Interviewer: The target is an HTH LytTR-type domain-containing protein from Pseudoalteromonas: MLDEHKEREQPTKIKISHAGKTDFISCEEICFCKGARDYVELVINNRGSVLHHNSLSELESTLPATFLRVHRSYIVNTQFITSLSRSASGTGILHLSTGDEVPVSRRIMPKVRDALG

The starting design is an 87-residue minibinder: SNPELEKEIKEEYKKADKLEEEFEKLLDNYKPKNAKKILRLGREIMKEYRKLAKLMGTDVKELSKEFRENLKDAKEIIRRHEEAANQ

The predicted pose of the binder on its target:
Amino acid sequence: MLDEHKEREQPTKIKISHAGKTDFISCEEICFCKGARDYVELVINNRGSVLHHNSLSELESTLPATFLRVHRSYIVNTQFITSLSRSASGTGILHLSTGDEVPVSRRIMPKVRDALG
Amino acid sequence: SNPELEKEIKEEYKKADKLEEEFEKLLDNYKPKNAKKILRLGREIMKEYRKLAKLMGTDVKELSKEFRENLKDAKEIIRRHEEAANQ
């Protein structure tokens, strides 16, 4: 019997490169990712942040399904979300268990609400 | 309640969302040949926000704030690539 659908790999760790050094970070420890032009800042639970030479688009395709692109500049780990606040303009703010706040684009708000329901 | 107005507002948001999706796709994979198209989309999207603000009786500046920030960022990306090409 031929399995035409290979089970999608959900990595438990992600390879990080910065400052000429390679590191492996457990995905479950990543709270959110914040994009800069040439780098992504990975905010790690109880550890501050690390820089990774990558794009948010590439990182989005690599991270496990618990991660959600919520803004042009942000990917959030949904396991850290405690609440979602909505503005009158239709944008949002995700409140994380770490005390951090992550913005949500108006256009993406329906998808975010769906994922959190 | 005014269901015809609500329908018109929903349709205009759908138009704006389509334009914004294309705008963002071109920025995610930026190529210099697309700079003029990105700026044209920016103007079209602002036109939709002005129409929405009128339909909703609200301030266009507040309604379009997120997009105006995105458009500013897009102009920055275009400028930086033009500077790099001139070195």

Where do they meet?

Designer: At a site rich in arginine. Target Arg106 contacts binder Tyr13, Asp17 and Glu20 on helix 1, Tyr49 on helix 2 and Glu66 on helix 3. Target Arg107 meets helix 1, while target Arg37 and Arg72 meet helix 3. All structures and binding effects here are computed predictions, not measurements.

Interviewer: Substitutions are always in the binder. Take p.Arg80Tyr, on helix 3, where the arginine lies against target Arg37. True or false: this mutant and the starting design bind about equally?

Designer: True, as predicted, so the start remains the working design. The substitution removes a positive charge from beside another, but the mutant has no reliable pose to interpret.

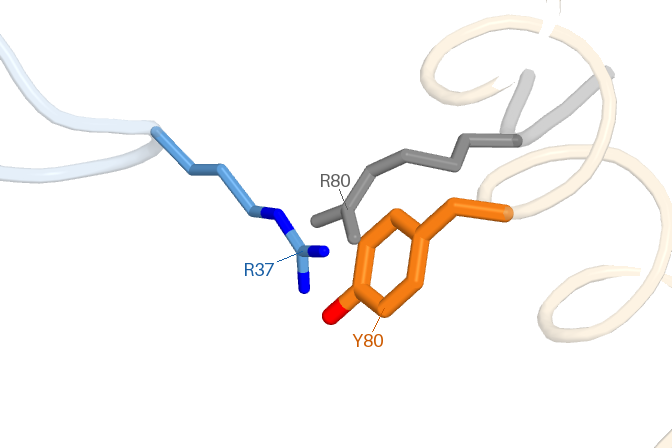
Binder p.Arg80Tyr beside target Arg37, with the old side chain gray, the new one orange and target residues blue. Here and below, any dashes link polar atoms that lie close in one sampled model; the discussion ignores those that don't recur across predictions.

Interviewer: In p.Glu11Lys + p.Glu24Asp, both on helix 1, Glu11 has no steady target contact and Glu24 forms a salt bridge with target Arg107. Is this bad news for binding?

Designer: No, predicted binding rises, and this becomes the working design. Asp24 keeps the bridge, and Lys11 makes no steady contact. Binder Asp28 now meets target Ser57, while binder Glu66 leaves target Thr91. The shorter acid may fit better, though neither substitution is tested alone.

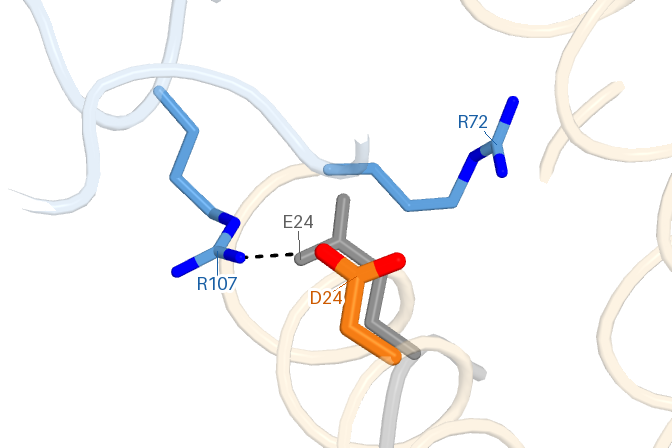
Binder p.Glu24Asp with target Arg72 and Arg107.

Interviewer: Glu20 on helix 1 has a salt bridge to target Arg106. Does p.Glu20Lys undermine the working design?

Designer: Yes, predicted binding is far weaker, with no dependable pose. Reversing the charge probably turns attraction to that arginine into repulsion.

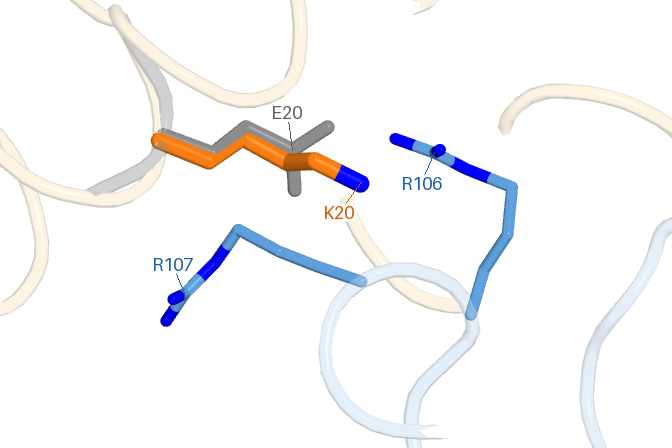
Binder p.Glu20Lys laid onto the earlier pose, with target Arg106 and Arg107.

Interviewer: On helix 3, Glu66 hydrogen-bonds to target Ser105 and the backbone of target Arg106, while Glu76 grazes target Arg37. Does p.Glu66Tyr + p.Glu76Asp bind more tightly or more loosely?

Designer: Far more loosely, by prediction, and its placement is uncertain. A bulky ring may be unable to reproduce the hydrogen bonds of Glu66, but the pair doesn't isolate that effect.

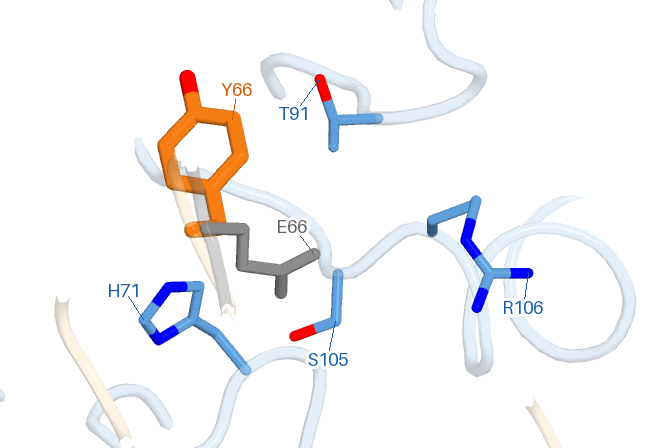
Binder p.Glu66Tyr laid onto the earlier pose, with target His71, Thr91, Ser105 and Arg106.

Interviewer: Now p.Lys65Ala + p.Glu76Asp. Lys65, also on helix 3, has no lasting target contact, and Glu76 again just brushes target Arg37. True or false: binding stays about the same?

Designer: False. The mutant is predicted to bind better, and both substitutions carry forward. Neither new residue steadily touches the target, so contacts don't explain the gain. Since Asp76 is tolerated here, Tyr66 looks the likelier culprit in the previous mutant.

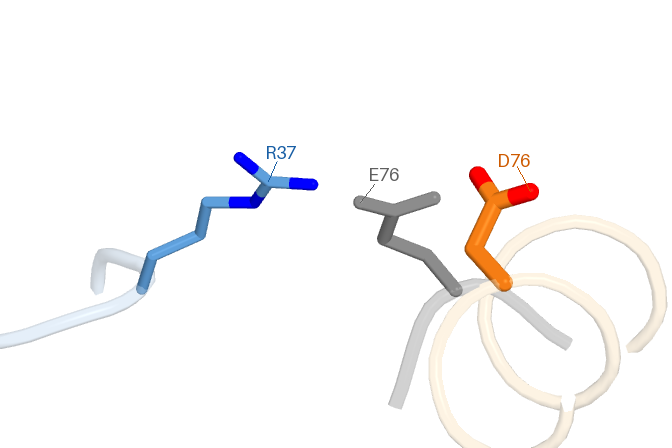
Binder p.Glu76Asp with target Arg37.

Interviewer: Arg80 still sits against the like charge of target Arg37. Is p.Arg80Tyr bad news in this background?

Designer: No, modelled binding improves, and Tyr80 joins the working design. It lies against target Arg37 and Asp38 and hydrogen-bonds to the latter, while binder Asp76 gains a salt bridge to that arginine. Tyrosine plausibly offers packing without repulsion. The same substitution was neutral earlier, so its benefit seems to depend on the intervening changes, perhaps Asp76.

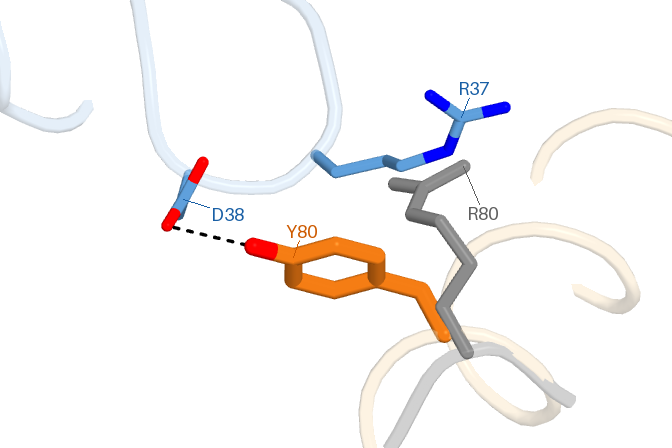
Binder p.Arg80Tyr with target Arg37 and Asp38, the old binder laid onto the new pose.

Interviewer: Asp24 now bridges target Arg72 and Arg107, and Tyr80 holds target Arg37 and Asp38. Does p.Asp24Ser + p.Tyr80His undermine that?

Designer: Yes, predicted binding falls. Ser24 only skims target Arg107. His80 stays against target Arg37 but loses target Asp38, and binder Asp76 loses its salt bridge. Both the missing charge and the smaller ring could contribute.

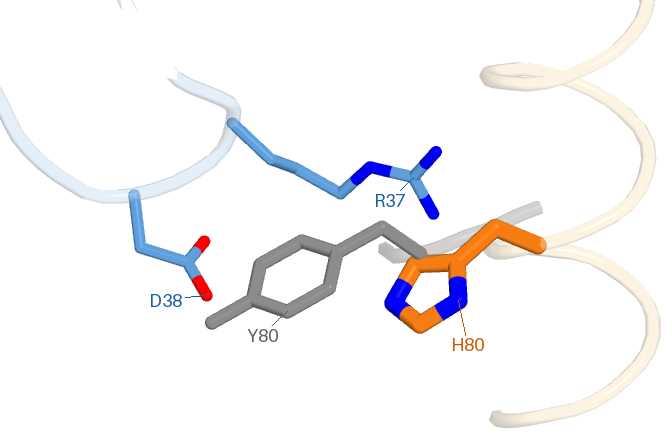
Binder p.Tyr80His with target Arg37 and Asp38.

Interviewer: Lys7, early in helix 1, makes no persistent contact with the target. Is p.Lys7Ala tighter or looser than the working design?

Designer: Neither; it is expected to bind about as well, and isn't kept. Ala7 has no steady contact either, which probably explains the indifference.

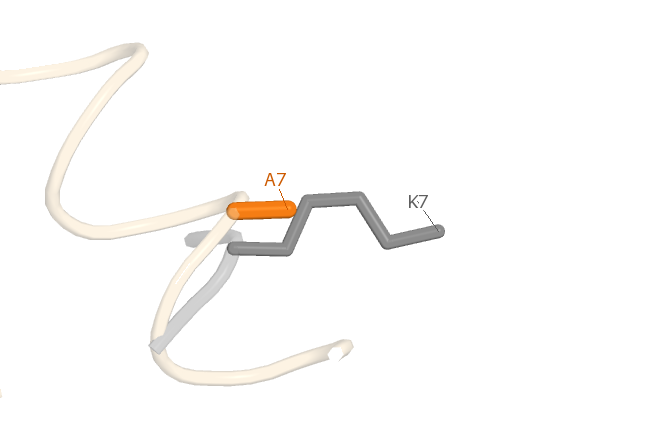
Binder p.Lys7Ala, with no target residue close enough to draw.

Interviewer: Asn29, in a binder loop, lightly touches target Ser57. True or false: p.Asn29Lys binds about as well as the working design?

Designer: True, in the prediction, so Asn29 stays. Lysine makes the same glancing contact, and its charge apparently matters little at this edge.

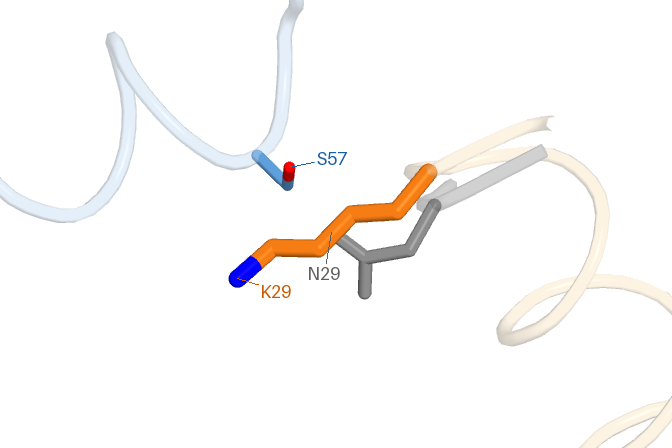
Binder p.Asn29Lys with target Ser57.

Interviewer: Asp17 on helix 1 bridges target Arg106 and rests against target Arg107, while Asn29 grazes target Ser57. Does binding suffer with p.Asp17Glu + p.Asn29Gln?

Designer: Yes, the computed loss is large, and no trustworthy pose emerges. Each side chain grows by just one methylene. I suspect position 17, where extra length could misplace a closely engaged carboxylate, but both changed together.

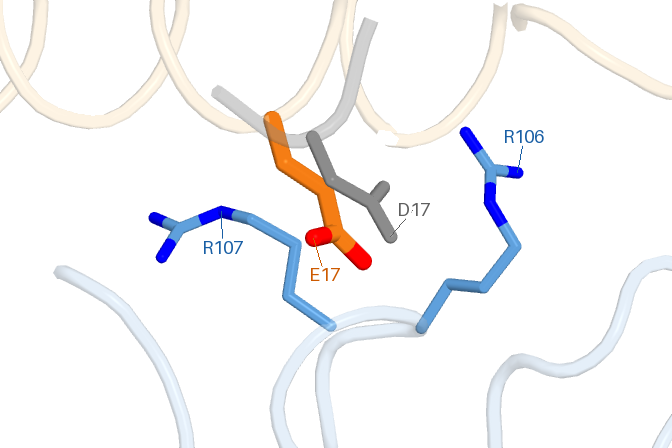
Binder p.Asp17Glu with target Arg106 and Arg107.

Interviewer: Glu66 lies against target Thr91 and Ser105, hydrogen-bonding to that serine and the target's Arg106 backbone. Does p.Glu66Arg undercut the working design?

Designer: Yes, severely, according to the prediction, and the binder can't be placed with confidence. A carboxylate accepts hydrogen bonds, whereas arginine's side chain donates them. It also brings bulk and positive charge, which probably suit this site poorly.

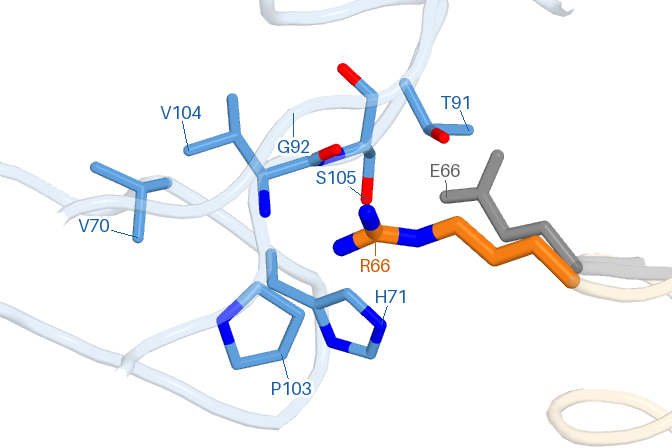
Binder p.Glu66Arg laid onto the earlier pose, with target residues including His71, Thr91 and Ser105.

Interviewer: Consider p.Asp17Glu + p.Leu27Lys. Asp17 engages target Arg106 and Arg107, and Leu27, further along helix 1, leans on target Arg72. Tighter or looser?

Designer: Much looser is the prediction, without a settled pose. Lysine could repel target Arg72. Both mutants containing Glu17 fare badly, which strengthens the suspicion about its length without proving it.

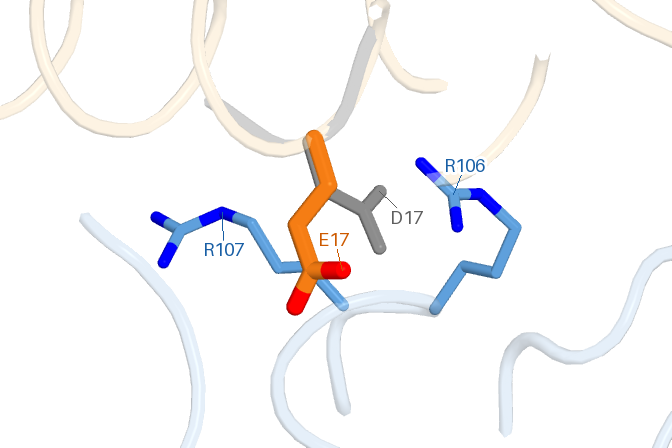
Binder p.Asp17Glu laid onto the earlier pose, with target Arg106 and Arg107.

Interviewer: On helix 1, Asp24 bridges target Arg72 and Arg107, while Asp28 touches target Ser57 and bridges target Arg69. True or false: p.Asp24Gln + p.Asp28Tyr leaves binding about equal?

Designer: False; modelled binding is far worse, and the pose is unreliable. Removing both negative charges probably leaves those arginines short of partners, though I can't divide the loss between the substitutions.

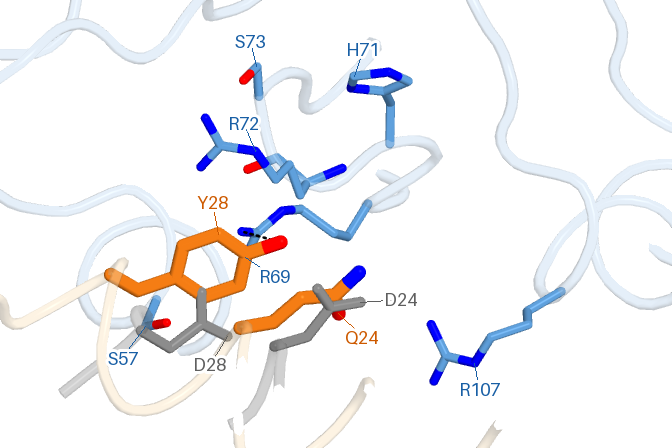
Binder p.Asp24Gln + p.Asp28Tyr with target residues including Ser57, Arg69, Arg72 and Arg107.

Interviewer: Neither Val60 nor Phe67, on helix 3, has a steady target contact. Is p.Val60Phe + p.Phe67Pro bad news?

Designer: No, predicted binding rises greatly, and this becomes the working design. Neither new residue holds the target, but binder Leu63 now rests against target Ser89. Proline often bends or disrupts a helix, and phenylalanine adds bulk, so the pair might reposition helix 3. That is speculation, and the contacts hardly explain so large a gain.

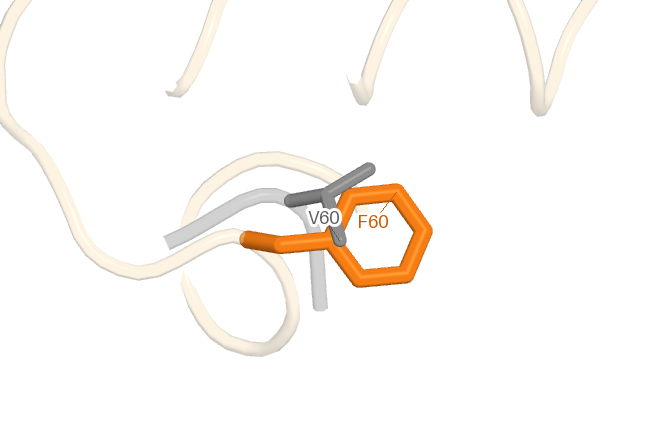
Binder p.Val60Phe, with no target residue near enough to show.

Interviewer: On helix 1, Glu21 brushes target Arg107, while Asp24 bridges it and lies against target Arg72. Does p.Glu21Asp + p.Asp24Glu undermine the working design?

Designer: Yes, expected binding weakens. Yet Asp21 gains a bridge to target Arg107, Glu24 keeps the old contacts, and binder Glu20 now touches that arginine too. Binder Glu66, however, loses its hydrogen bond to target Ser105. Exchanging acid lengths may shift the fit at a cost that an added salt bridge doesn't repay.

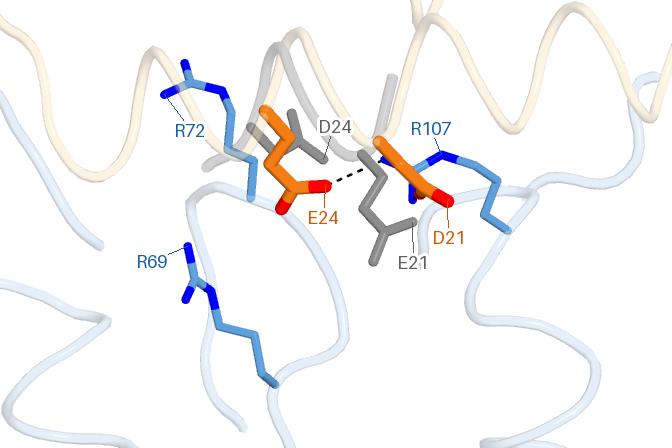
Binder p.Glu21Asp + p.Asp24Glu with target Arg69, Arg72 and Arg107.

Interviewer: Tyr13 on helix 1 presses against target Arg106, and Glu66 engages that residue's backbone plus target Thr91 and Ser105. Does p.Tyr13Asp + p.Glu66Ser bind more tightly or more loosely?

Designer: Far more loosely, as computed, with no convincing pose. Aspartate lacks tyrosine's broad packing surface, and serine is probably too short to replace glutamate. Either or both could be responsible.

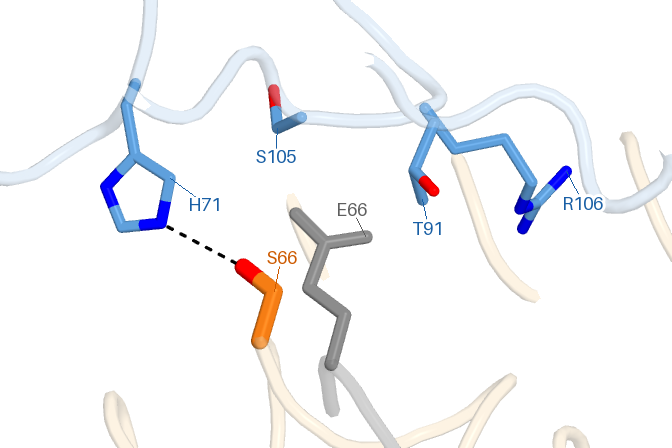
Binder p.Glu66Ser with target His71, Thr91, Ser105 and Arg106.

Interviewer: Glu20 still forms its salt bridge with target Arg106. True or false: p.Glu20Leu and the working design bind about equally?

Designer: False; the mutant is predicted to bind worse. Leu20 only grazes target Arg106 and Arg107. Together with the larger loss for lysine in an earlier background, this suggests that removing the charge hurts and reversing it hurts more.

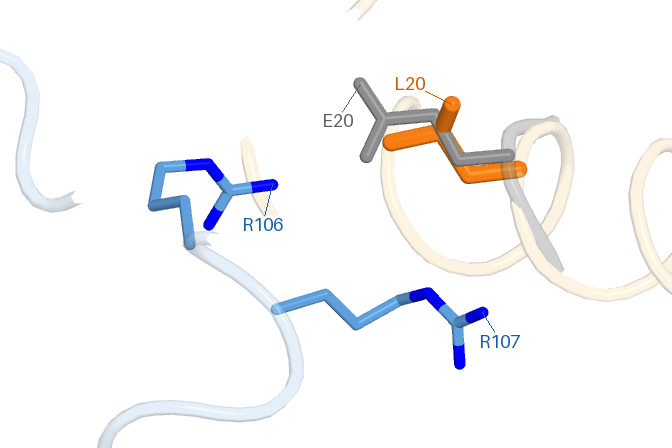
Binder p.Glu20Leu with target Arg106 and Arg107.

Interviewer: Which design is best overall?

Designer: The one carrying p.Glu11Lys + p.Glu24Asp + p.Val60Phe + p.Lys65Ala + p.Phe67Pro + p.Glu76Asp + p.Arg80Tyr. It is predicted to bind far better than the start, with a confidently modelled interface.

Its sequence is: SNPELEKEIKKEYKKADKLEEEFDKLLDNYKPKNAKKILRLGREIMKEYRKLAKLMGTDFKELSAEPRENLKDAKDIIRYHEEAANQ

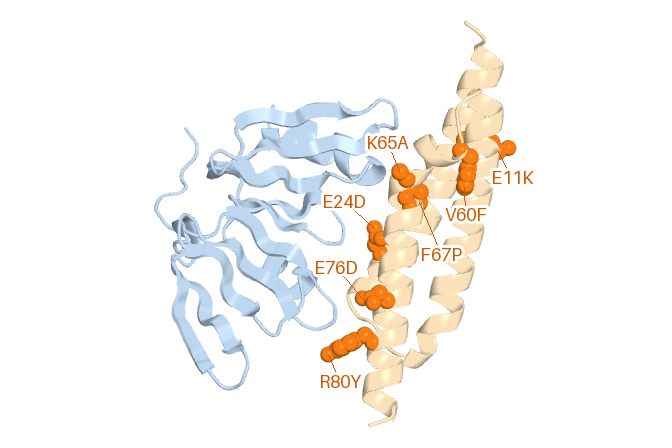
The final complex, with the target pale blue, the binder pale orange and side chains that differ from the start as orange spheres.

Interviewer: What does this target want from a binder?

Designer: The predictions favor acids along helix 1: Asp17 and Glu20 for target Arg106, Asp24 for target Arg107, and Asp28 for target Arg69. The shorter acid seems preferable at 17 and 24, though that evidence comes from paired substitutions. Around them, binder Tyr13 and Tyr49 give target Arg106 packing and a hydrogen bond, while binder Leu27 and Asn70 lie against target Arg72.

On helix 3, they favor Glu66 for hydrogen bonds to target Ser105 and the Arg106 backbone, and Tyr80 with Asp76 beside target Arg37 and Asp38. Binder Phe60 and Pro67 help as a pair, perhaps indirectly, through binder Leu63 meeting target Ser89.

They argue against positive charge at binder positions 20 and 66, against neutralizing the bridging acids, and against assuming that aspartate and glutamate are interchangeable.